Designing a nanobody against UbiB

The target is the ubiquinone biosynthesis protein UbiB from Alphaproteobacteria, possibly a single domain of it: MQSRIIRRILRVNHAGEHGAVAIYSAQLTNARRAQADLVPWLEETLAHEQRHRNLFRDAMPTRAAKPCRMMFVWSFGGAVLGALTAVFGRTGIYVCTAAVERTVHRHLVEQIAFLDEADPPLSKIVRDILVEEDAHLAHAEARHNPNGLFARSLGALVSGATEALIFLSTRGDSLSLKGAMAAR

The starting nanobody, numbered sequentially along its chain, is: QVQLVESGGGSVQAGGSLRLSCAASGQLSDKYIVGWFRQAPGKEREGVAALLIEVGLPYYADSVKGRFTVSLDNAKNTVYLQMNSLKPEDTALYYCAARKNYPSSWPYVQGYKYWGQGTQVTVSA

Computed backbone of the complex, before any changes:
Amino acid sequence: MQSRIIRRILRVNHAGEHGAVAIYSAQLTNARRAQADLVPWLEETLAHEQRHRNLFRDAMPTRAAKPCRMMFVWSFGGAVLGALTAVFGRTGIYVCTAAVERTVHRHLVEQIAFLDEADPPLSKIVRDILVEEDAHLAHAEARHNPNGLFARSLGALVSGATEALIFLSTRGDSLSLKGAMAAR
Amino acid sequence: QVQLVESGGGSVQAGGSLRLSCAASGQLSDKYIVGWFRQAPGKEREGVAALLIEVGLPYYADSVKGRFTVSLDNAKNTVYLQMNSLKPEDTALYYCAARKNYPSSWPYVQGYKYWGQGTQVTVSA
């Protein structure tokens, strides 16, 4: 019962980190050509997301969890999102990061509330990752105007796309997962 | 409306410890962040630590990581800042503050709506 919820959490988180790797990889490709000053930060952030993906992958065997069967949706959607937001340059990259990380933050906080009782070791992993993700968010928010019309509009589209990727890759399981965690 | 009252300040020798309390009266929602700020004479107010109430997720400034710990007592509606291994440069007026919605902005004074009056911490060499 709780074991199934824990496996779903690992599956969606691992897939989400895979998508984030694709986003930052696409943005990094563009930044090397057009925004060289962003390259160090994008490389560091990409490395963090790769490590997060590994942490979730490594947590799967002991919980009998398996990677999402639709990993290619996450990588393709992430690559498209990264490429499209990079078209808007420095601002698009930062707006993308901010919107994605805010969306992910909400999902991870919900998971922590459940995992604190159900799987404390996994909760610690999620907590450590969330603090690092919030640092990415803070970096991005400090370097663009989050209240401008462009930032709000593009941010809303990115957030919607991120939620759609979560929904599509989990076949609606993300809404069911939220309900199951709340019902505990 | 949330009212915040700090306590626990005082004087201590370098290497000592103090625990600050931030007692909240009124409704402190799970969606709030309670932040600790400090202001040394002649300096701007800076974020020290914060706690996302919903899940008890702590944040720390690099200058205090490993020395300070933030925690919550739900029964008393009180947030604590345990300060260990205190240094003279930690001397400041410490403030408790609360805001909604944005943990990523935890160290920035803008956005915090509710503030305490502050409690003085003095660390002697």
């Amino acid at each position: 019962m709780q074991s199934r919820i824990i496996r779903r959490i690992l599956r969606v988180n691992h897939a989400g980190e895979h998508g984030a790797v694709a986003i930052y990889s696409a943005q990094l490709t563009n930044a090397r050509r057009a925004q060289a000053d962003l390259v160090p930060w994008l490389e560091e952030t990409l490395a963090h997301e790769q490590r997060h993906r590994n942490l979730f992958r490594d947590a799967m065997p002991t919980r009998a969890a398996k990677p999402c069967r639709m990993m290619f949706v996450w990588s393709f959607g992430g690559a498209v999102l990264g490429a499209l937001t990079a078209v808007f340059g420095r601002t698009g990259i930062y707006v993308c990061t901010a919107a994605v990380e805010r969306t992910v933050h909400r999902h991870l906080v919900e998971q922590i509330a459940f995992l604190d009782e159900a799987d404390p070791p996994l909760s610690k992993i999620v907590r450590d990752i969330l603090v690092e993700e919030d640092a990415h968010l803070a970096h991005a928010e400090a370097r663009h105007n989050p209240n401008g019309l462009f930032a709000r509009s593009l941010g809303a589209l990115v957030s919607g796309a991120t939620e759609a990727l979560i929904f599509l890759s989990t076949r609606g399981d993300s809404l069911s997962l939220k309900g199951a965690m709340a019902a505990r | 409306q949330v009212q915040l009252v700090e306590s626990g300040g005082g004087s201590v020798q370098a290497g000592g410890s103090l625990r600050l309390s931030c007692a909240a009266s009124g409704q402190l929602s799970d969606k709030y962040i309670v932040g600790w700020f400090r202001q040394a004479p002649g300096k701007e107010r800076e974020g020290v630590a914060a706690l996302l109430i919903e899940v008890g997720l702590p944040y720390y400034a690099d200058s205090v990581k490993g020395r300070f710990t933030v925690s919550l007592d739900n029964a008393k509606n009180t947030v604590y800042l345990q300060m260990n291994s205190l240094k003279p440069e930690d001397t400041a007026l410490y403030y408790c503050a609360a805001r909604k919605n944005y943990p990523s902005s935890w160290p920035y004074v803008q956005g915090y709506k509710y503030w305490g009056q502050g409690t003085q911490v003095t660390v002697s060499a």

Every structure and binding effect described here is predicted by computation, not measured.

1. What does S104→G do in the binder's CDR3, where serine grazes target L137 and E141? Predicted affinity increases. Glycine lies lightly against target D134, L137 and A138, so losing the side chain may let the loop settle against the helix. This mutant becomes the baseline.

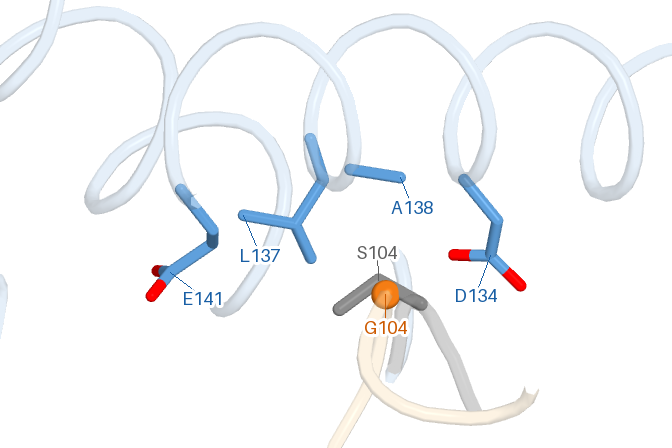
S104→G near target D134, L137, A138 and E141, with the old side chain gray, the new one orange and target residues blue. Dashes in these pictures mark polar contacts in a single prediction; the text goes by what most predictions agree on, which may be fewer bonds.

2. In CDR2, L52 only brushes target H105 and V109, so how does L52→G fare? The mutant is predicted to bind much more weakly. Glycine makes no lasting target contact. The leucine may fill space or support the loop more than its light contacts suggest.

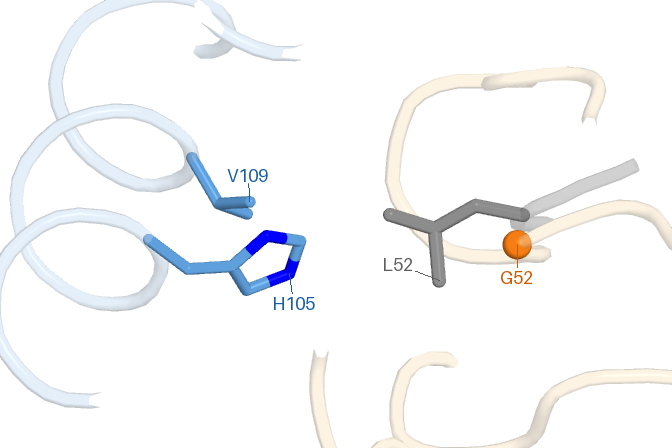
L52→G beside target H105 and V109.

3. What follows from P58→N, at a CDR2 proline that just reaches target V131? Predicted affinity is lower. Asparagine makes the same faint contact, so the contacts do not explain the loss. Proline's rigidity may help hold the loop in shape.

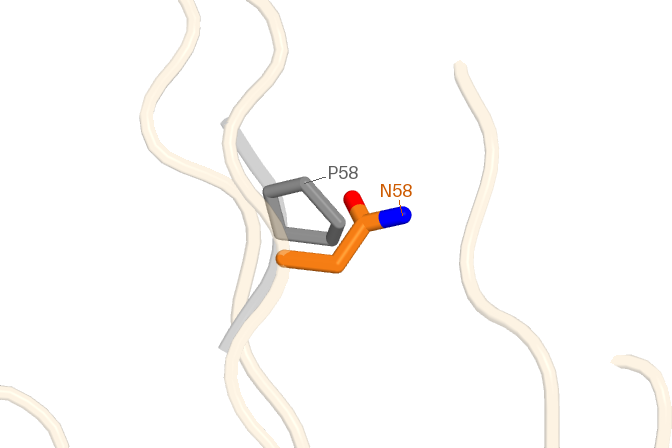
P58→N, with no target residue near enough to draw.

4. Y59 in CDR2 rests against target D134 and hydrogen-bonds to it; what is the effect of Y59→L? Predicted affinity decreases sharply. Leucine has no stable contact with the target, probably because it is shorter and lacks both the ring and the hydroxyl.

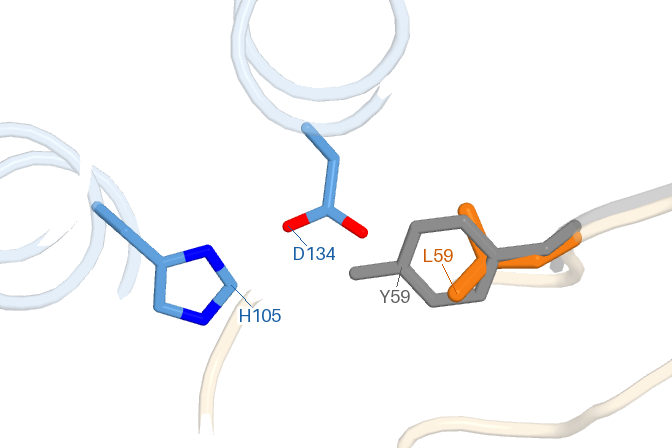
Y59→L with target H105 and D134.

5. How does L52→S compare with the leucine that skims target H105 and V109? Predicted affinity is far lower, and no reliable binding position emerges. As with glycine, a small residue seems unable to replace leucine's hydrophobic bulk.

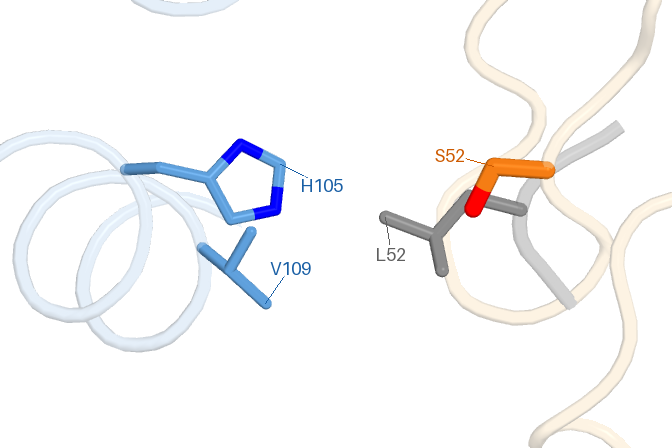
L52→S near target H105 and V109.

6. L57 in CDR2 lies against target R127, L130 and V131, so what does L57→E bring? The mutant is predicted to bind far more weakly, and its placement is uncertain. Glutamate could in principle pair with the arginine, but burying a charge beside leucine and valine probably costs more.

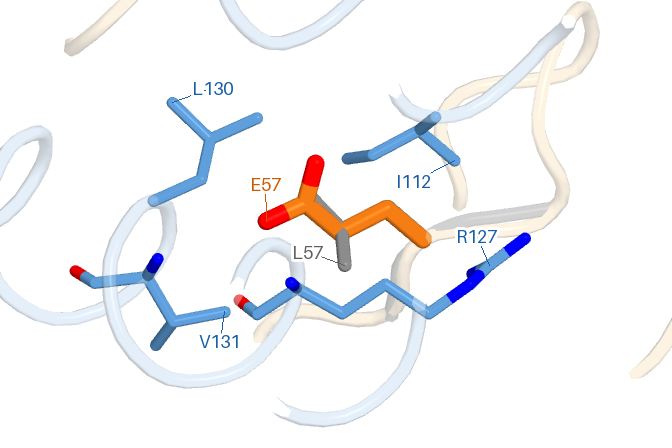
L57→E, overlaid on the baseline's pose, with target I112, R127, L130 and V131.

7. What happens when I33→A, V55→I and G104→S come together? I33 in CDR1 has no regular target contact, and G104 grazes target D134, L137 and A138. V55 in CDR2 packs against target I112 and A113, while its backbone hydrogen-bonds to R127. Predicted affinity decreases. A33 stays out of contact, I55 keeps valine's contacts and adds target V109, S104 meets L137, and binder Y102 gains target H105. Undoing the first substitution could account for the loss, but the other changes are not tested alone.

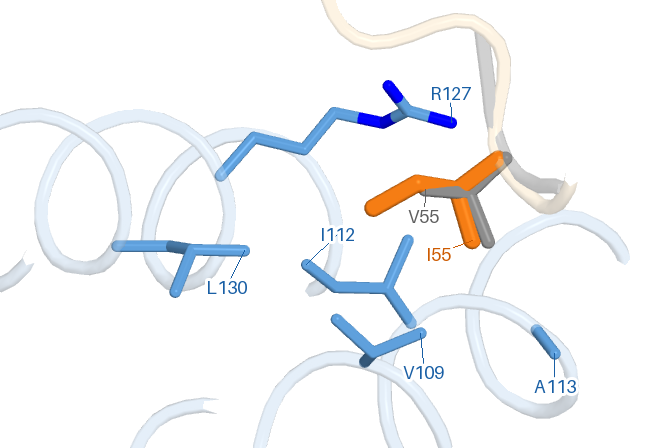
V55→I among target V109, I112, A113, R127 and L130.

8. What about L57→M, on the patch formed by target R127, L130 and V131? Predicted affinity is essentially unchanged. Methionine covers the same patch, suggesting that another long, nonpolar side chain serves equally well. Binder L52 now packs against target V109, and binder Y108 against P146 in a target loop, without net benefit. The baseline keeps leucine.

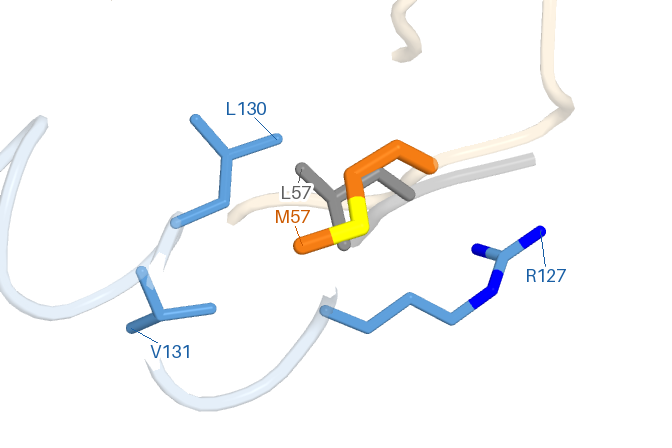
L57→M against target R127, L130 and V131.

9. G104 lightly touches target D134, L137 and A138; what does G104→P do there? This mutant is predicted to bind more weakly. Proline presses on target L137, and binder V55 gains target V109. The extra contact may not make up for restricting the loop's backbone.

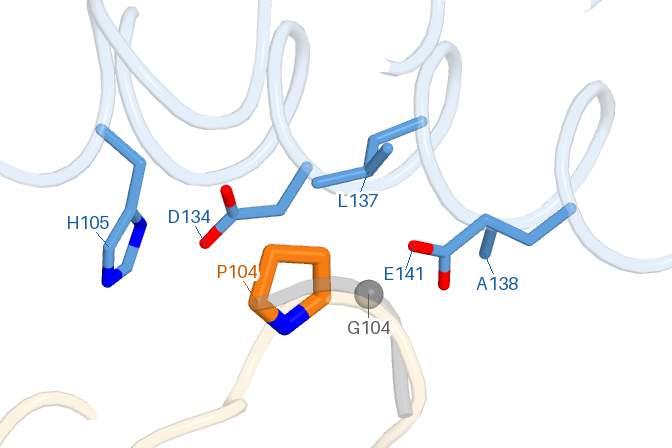
G104→P with target H105, D134, L137, A138 and E141.

10. How do E54→I, L57→Q and G104→L fare together? E54 in CDR2 lies on target V109, L57 covers R127, L130 and V131, and G104 skims D134, L137 and A138. Predicted affinity stays about level, and the baseline stands. I54 keeps target V109, and L104 meets D134. Q57 gives up L130 but retains R127 and V131, adding a hydrogen bond to the arginine. Gains and losses may cancel, so no single substitution is shown to be neutral.

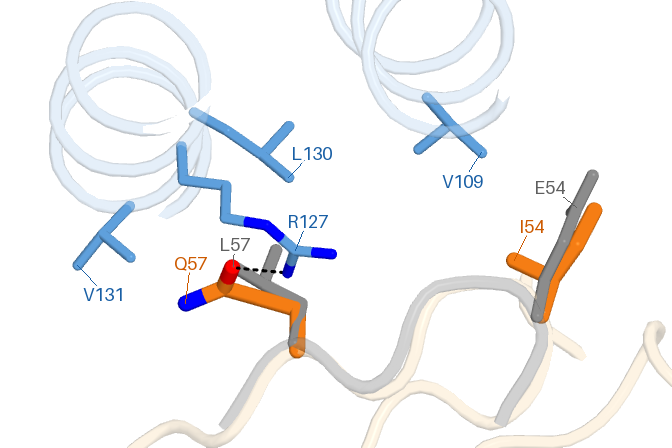
L57→Q and E54→I with target V109, R127, L130 and V131.

11. What comes of L52→I, E54→S and Y102→H? L52 brushes target H105 and V109, E54 rests on V109, and binder Y102 in CDR3 hydrogen-bonds to target R102. Predicted affinity decreases steeply, with no dependable model of the complex. Position 52 has already proved sensitive, making it a suspect, but any of these changes could contribute.

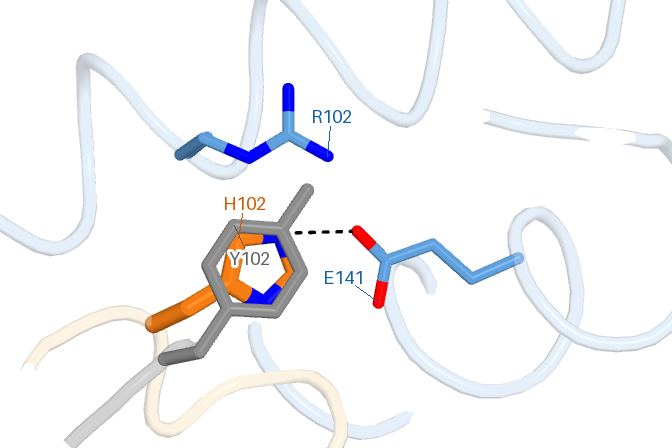
Y102→H near target R102 and E141.

12. What is the result of L57→T, Y59→S and G104→T? L57 covers target R127, L130 and V131, Y59 hydrogen-bonds to D134, and G104 sits lightly by D134, L137 and A138. Predicted affinity is much lower, and the binder finds no convincing position. Shortening both CDR2 side chains plausibly removes important packing, though their effects cannot be separated from that of T104.

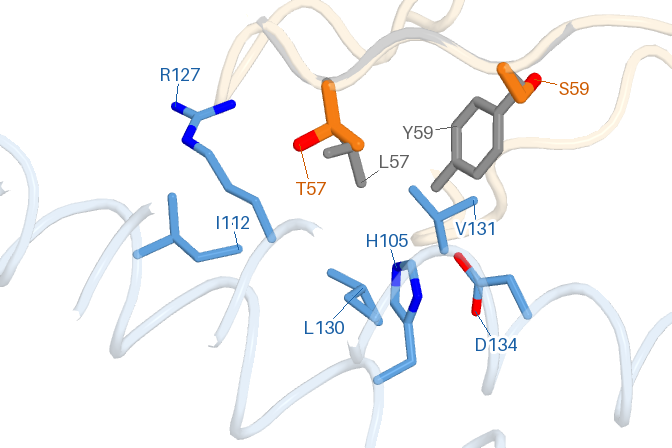
L57→T and Y59→S, overlaid on the baseline's pose, with target H105, I112, R127, L130, V131 and D134.

13. How does CDR2 respond to E54→L, V55→W and G56→Q? E54 contacts target V109, V55 meets I112, A113 and R127, and G56 just reaches R127. The mutant is predicted to bind much more weakly, and how it would sit is unclear. Tryptophan may be too bulky, or the turn may need glycine's flexibility; the combination cannot tell us which.

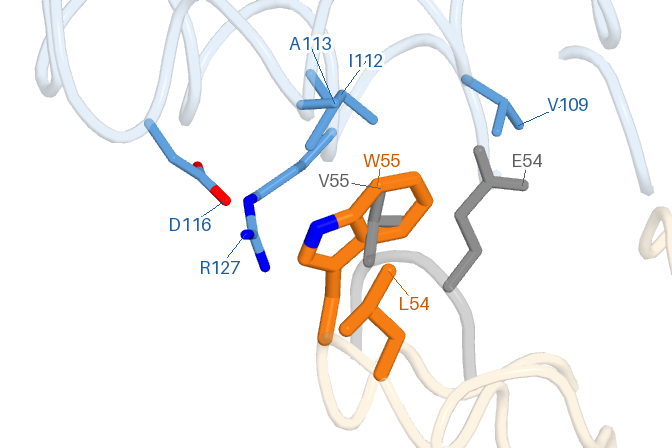
V55→W and E54→L near target V109, I112, A113, D116 and R127.

14. What do Y102→F, P103→G and P107→V do in CDR3? Binder Y102 hydrogen-bonds to target R102, P103 packs against target R102 and H105, and P107 has no consistent target contact. Predicted affinity is higher. F102 holds no stable contact and G103 only grazes target R102 and L137, but V107 now rests on A138. Binder L52 and Y108 also gain packing on target V109 and P146, respectively. Removing the prolines may let the loop refit, although no substitution can be credited alone. All three enter the baseline.

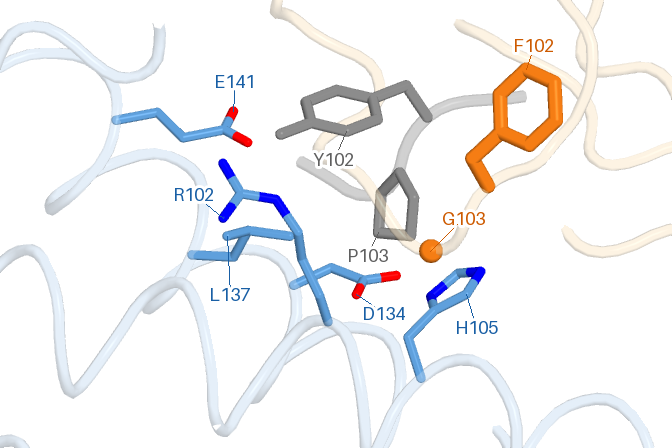
P103→G and Y102→F with target R102, H105, D134, L137 and E141.

15. K31 in CDR1 makes no persistent target contact, so what does K31→F do? The mutant is predicted to bind more tightly and becomes the baseline. F31 also stays off the target, but neighboring Y32 now packs against and hydrogen-bonds to target H105, while binder F102 meets target R102. Hydrogen bonds from binder Y59 to target D134 and from binder N101 to target H105 disappear. The benefit seems indirect, perhaps arising from a shift in the loops.

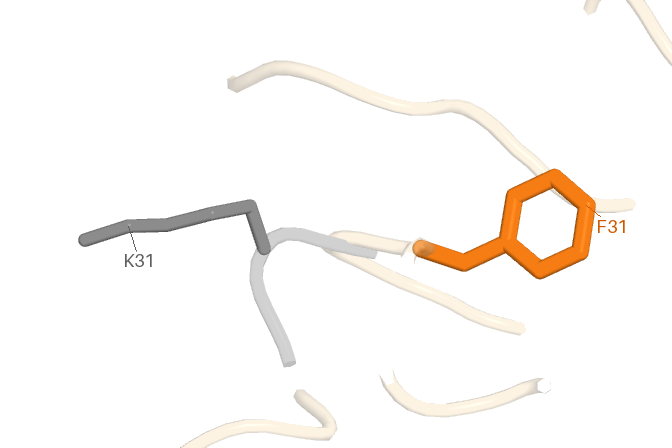
K31→F, with the previous binder overlaid on the new pose and no target residue near enough to draw.

16. With L52 now packed against target V109, what is the effect of L52→Y? Predicted affinity decreases greatly. Tyrosine contacts target H105 and V109 and hydrogen-bonds to D134, so the added contacts do not explain the result. Its large ring may disturb a fit that suits leucine.

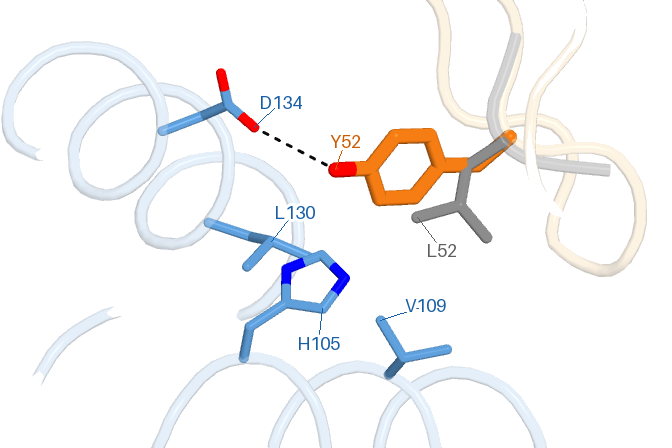
L52→Y among target H105, V109, L130 and D134.

The best design comes from mutant 15 and carries K31→F, Y102→F, P103→G, S104→G and P107→V. Its interface is modelled with confidence, and its predicted affinity is far higher than the starting nanobody's.

Its sequence is: QVQLVESGGGSVQAGGSLRLSCAASGQLSDFYIVGWFRQAPGKEREGVAALLIEVGLPYYADSVKGRFTVSLDNAKNTVYLQMNSLKPEDTALYYCAARKNFGGSWVYVQGYKYWGQGTQVTVSA

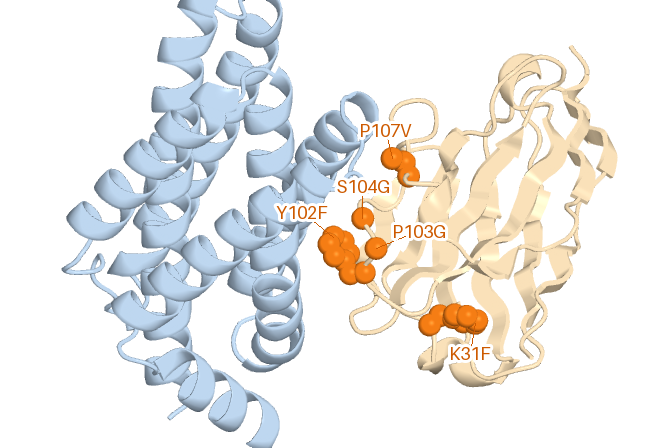
The final complex, with the target pale blue, the binder pale orange and side chains that differ from the start as orange spheres.

The predictions favor a binder that covers UbiB's helices with well-sized nonpolar side chains in CDR2. L52 sits on target V109, and V55 on I112 and A113, with its backbone bonded to R127. Position 57 suits leucine or methionine over target R127, L130 and V131; glutamine is tolerated in one combination. Proline is preferred to asparagine at 58, and tyrosine to leucine at 59, where it packs against target V131 and D134 even without its hydrogen bond.

Aromatic side chains cover the neighboring surface: binder Y32 meets target H105, F102 meets target R102, H105 and L137, and Y108 meets E141. Binder S105 and the backbone of W106 supply hydrogen bonds to the target's acidic E141 and D134, respectively. The predictions also favor phenylalanine at 31, glycine over serine or proline at 104, and F102, G103 and V107 as a set. They argue against shrinking or enlarging L52, placing a negative charge at 57, shortening Y59, or enlarging positions 55 and 56 together.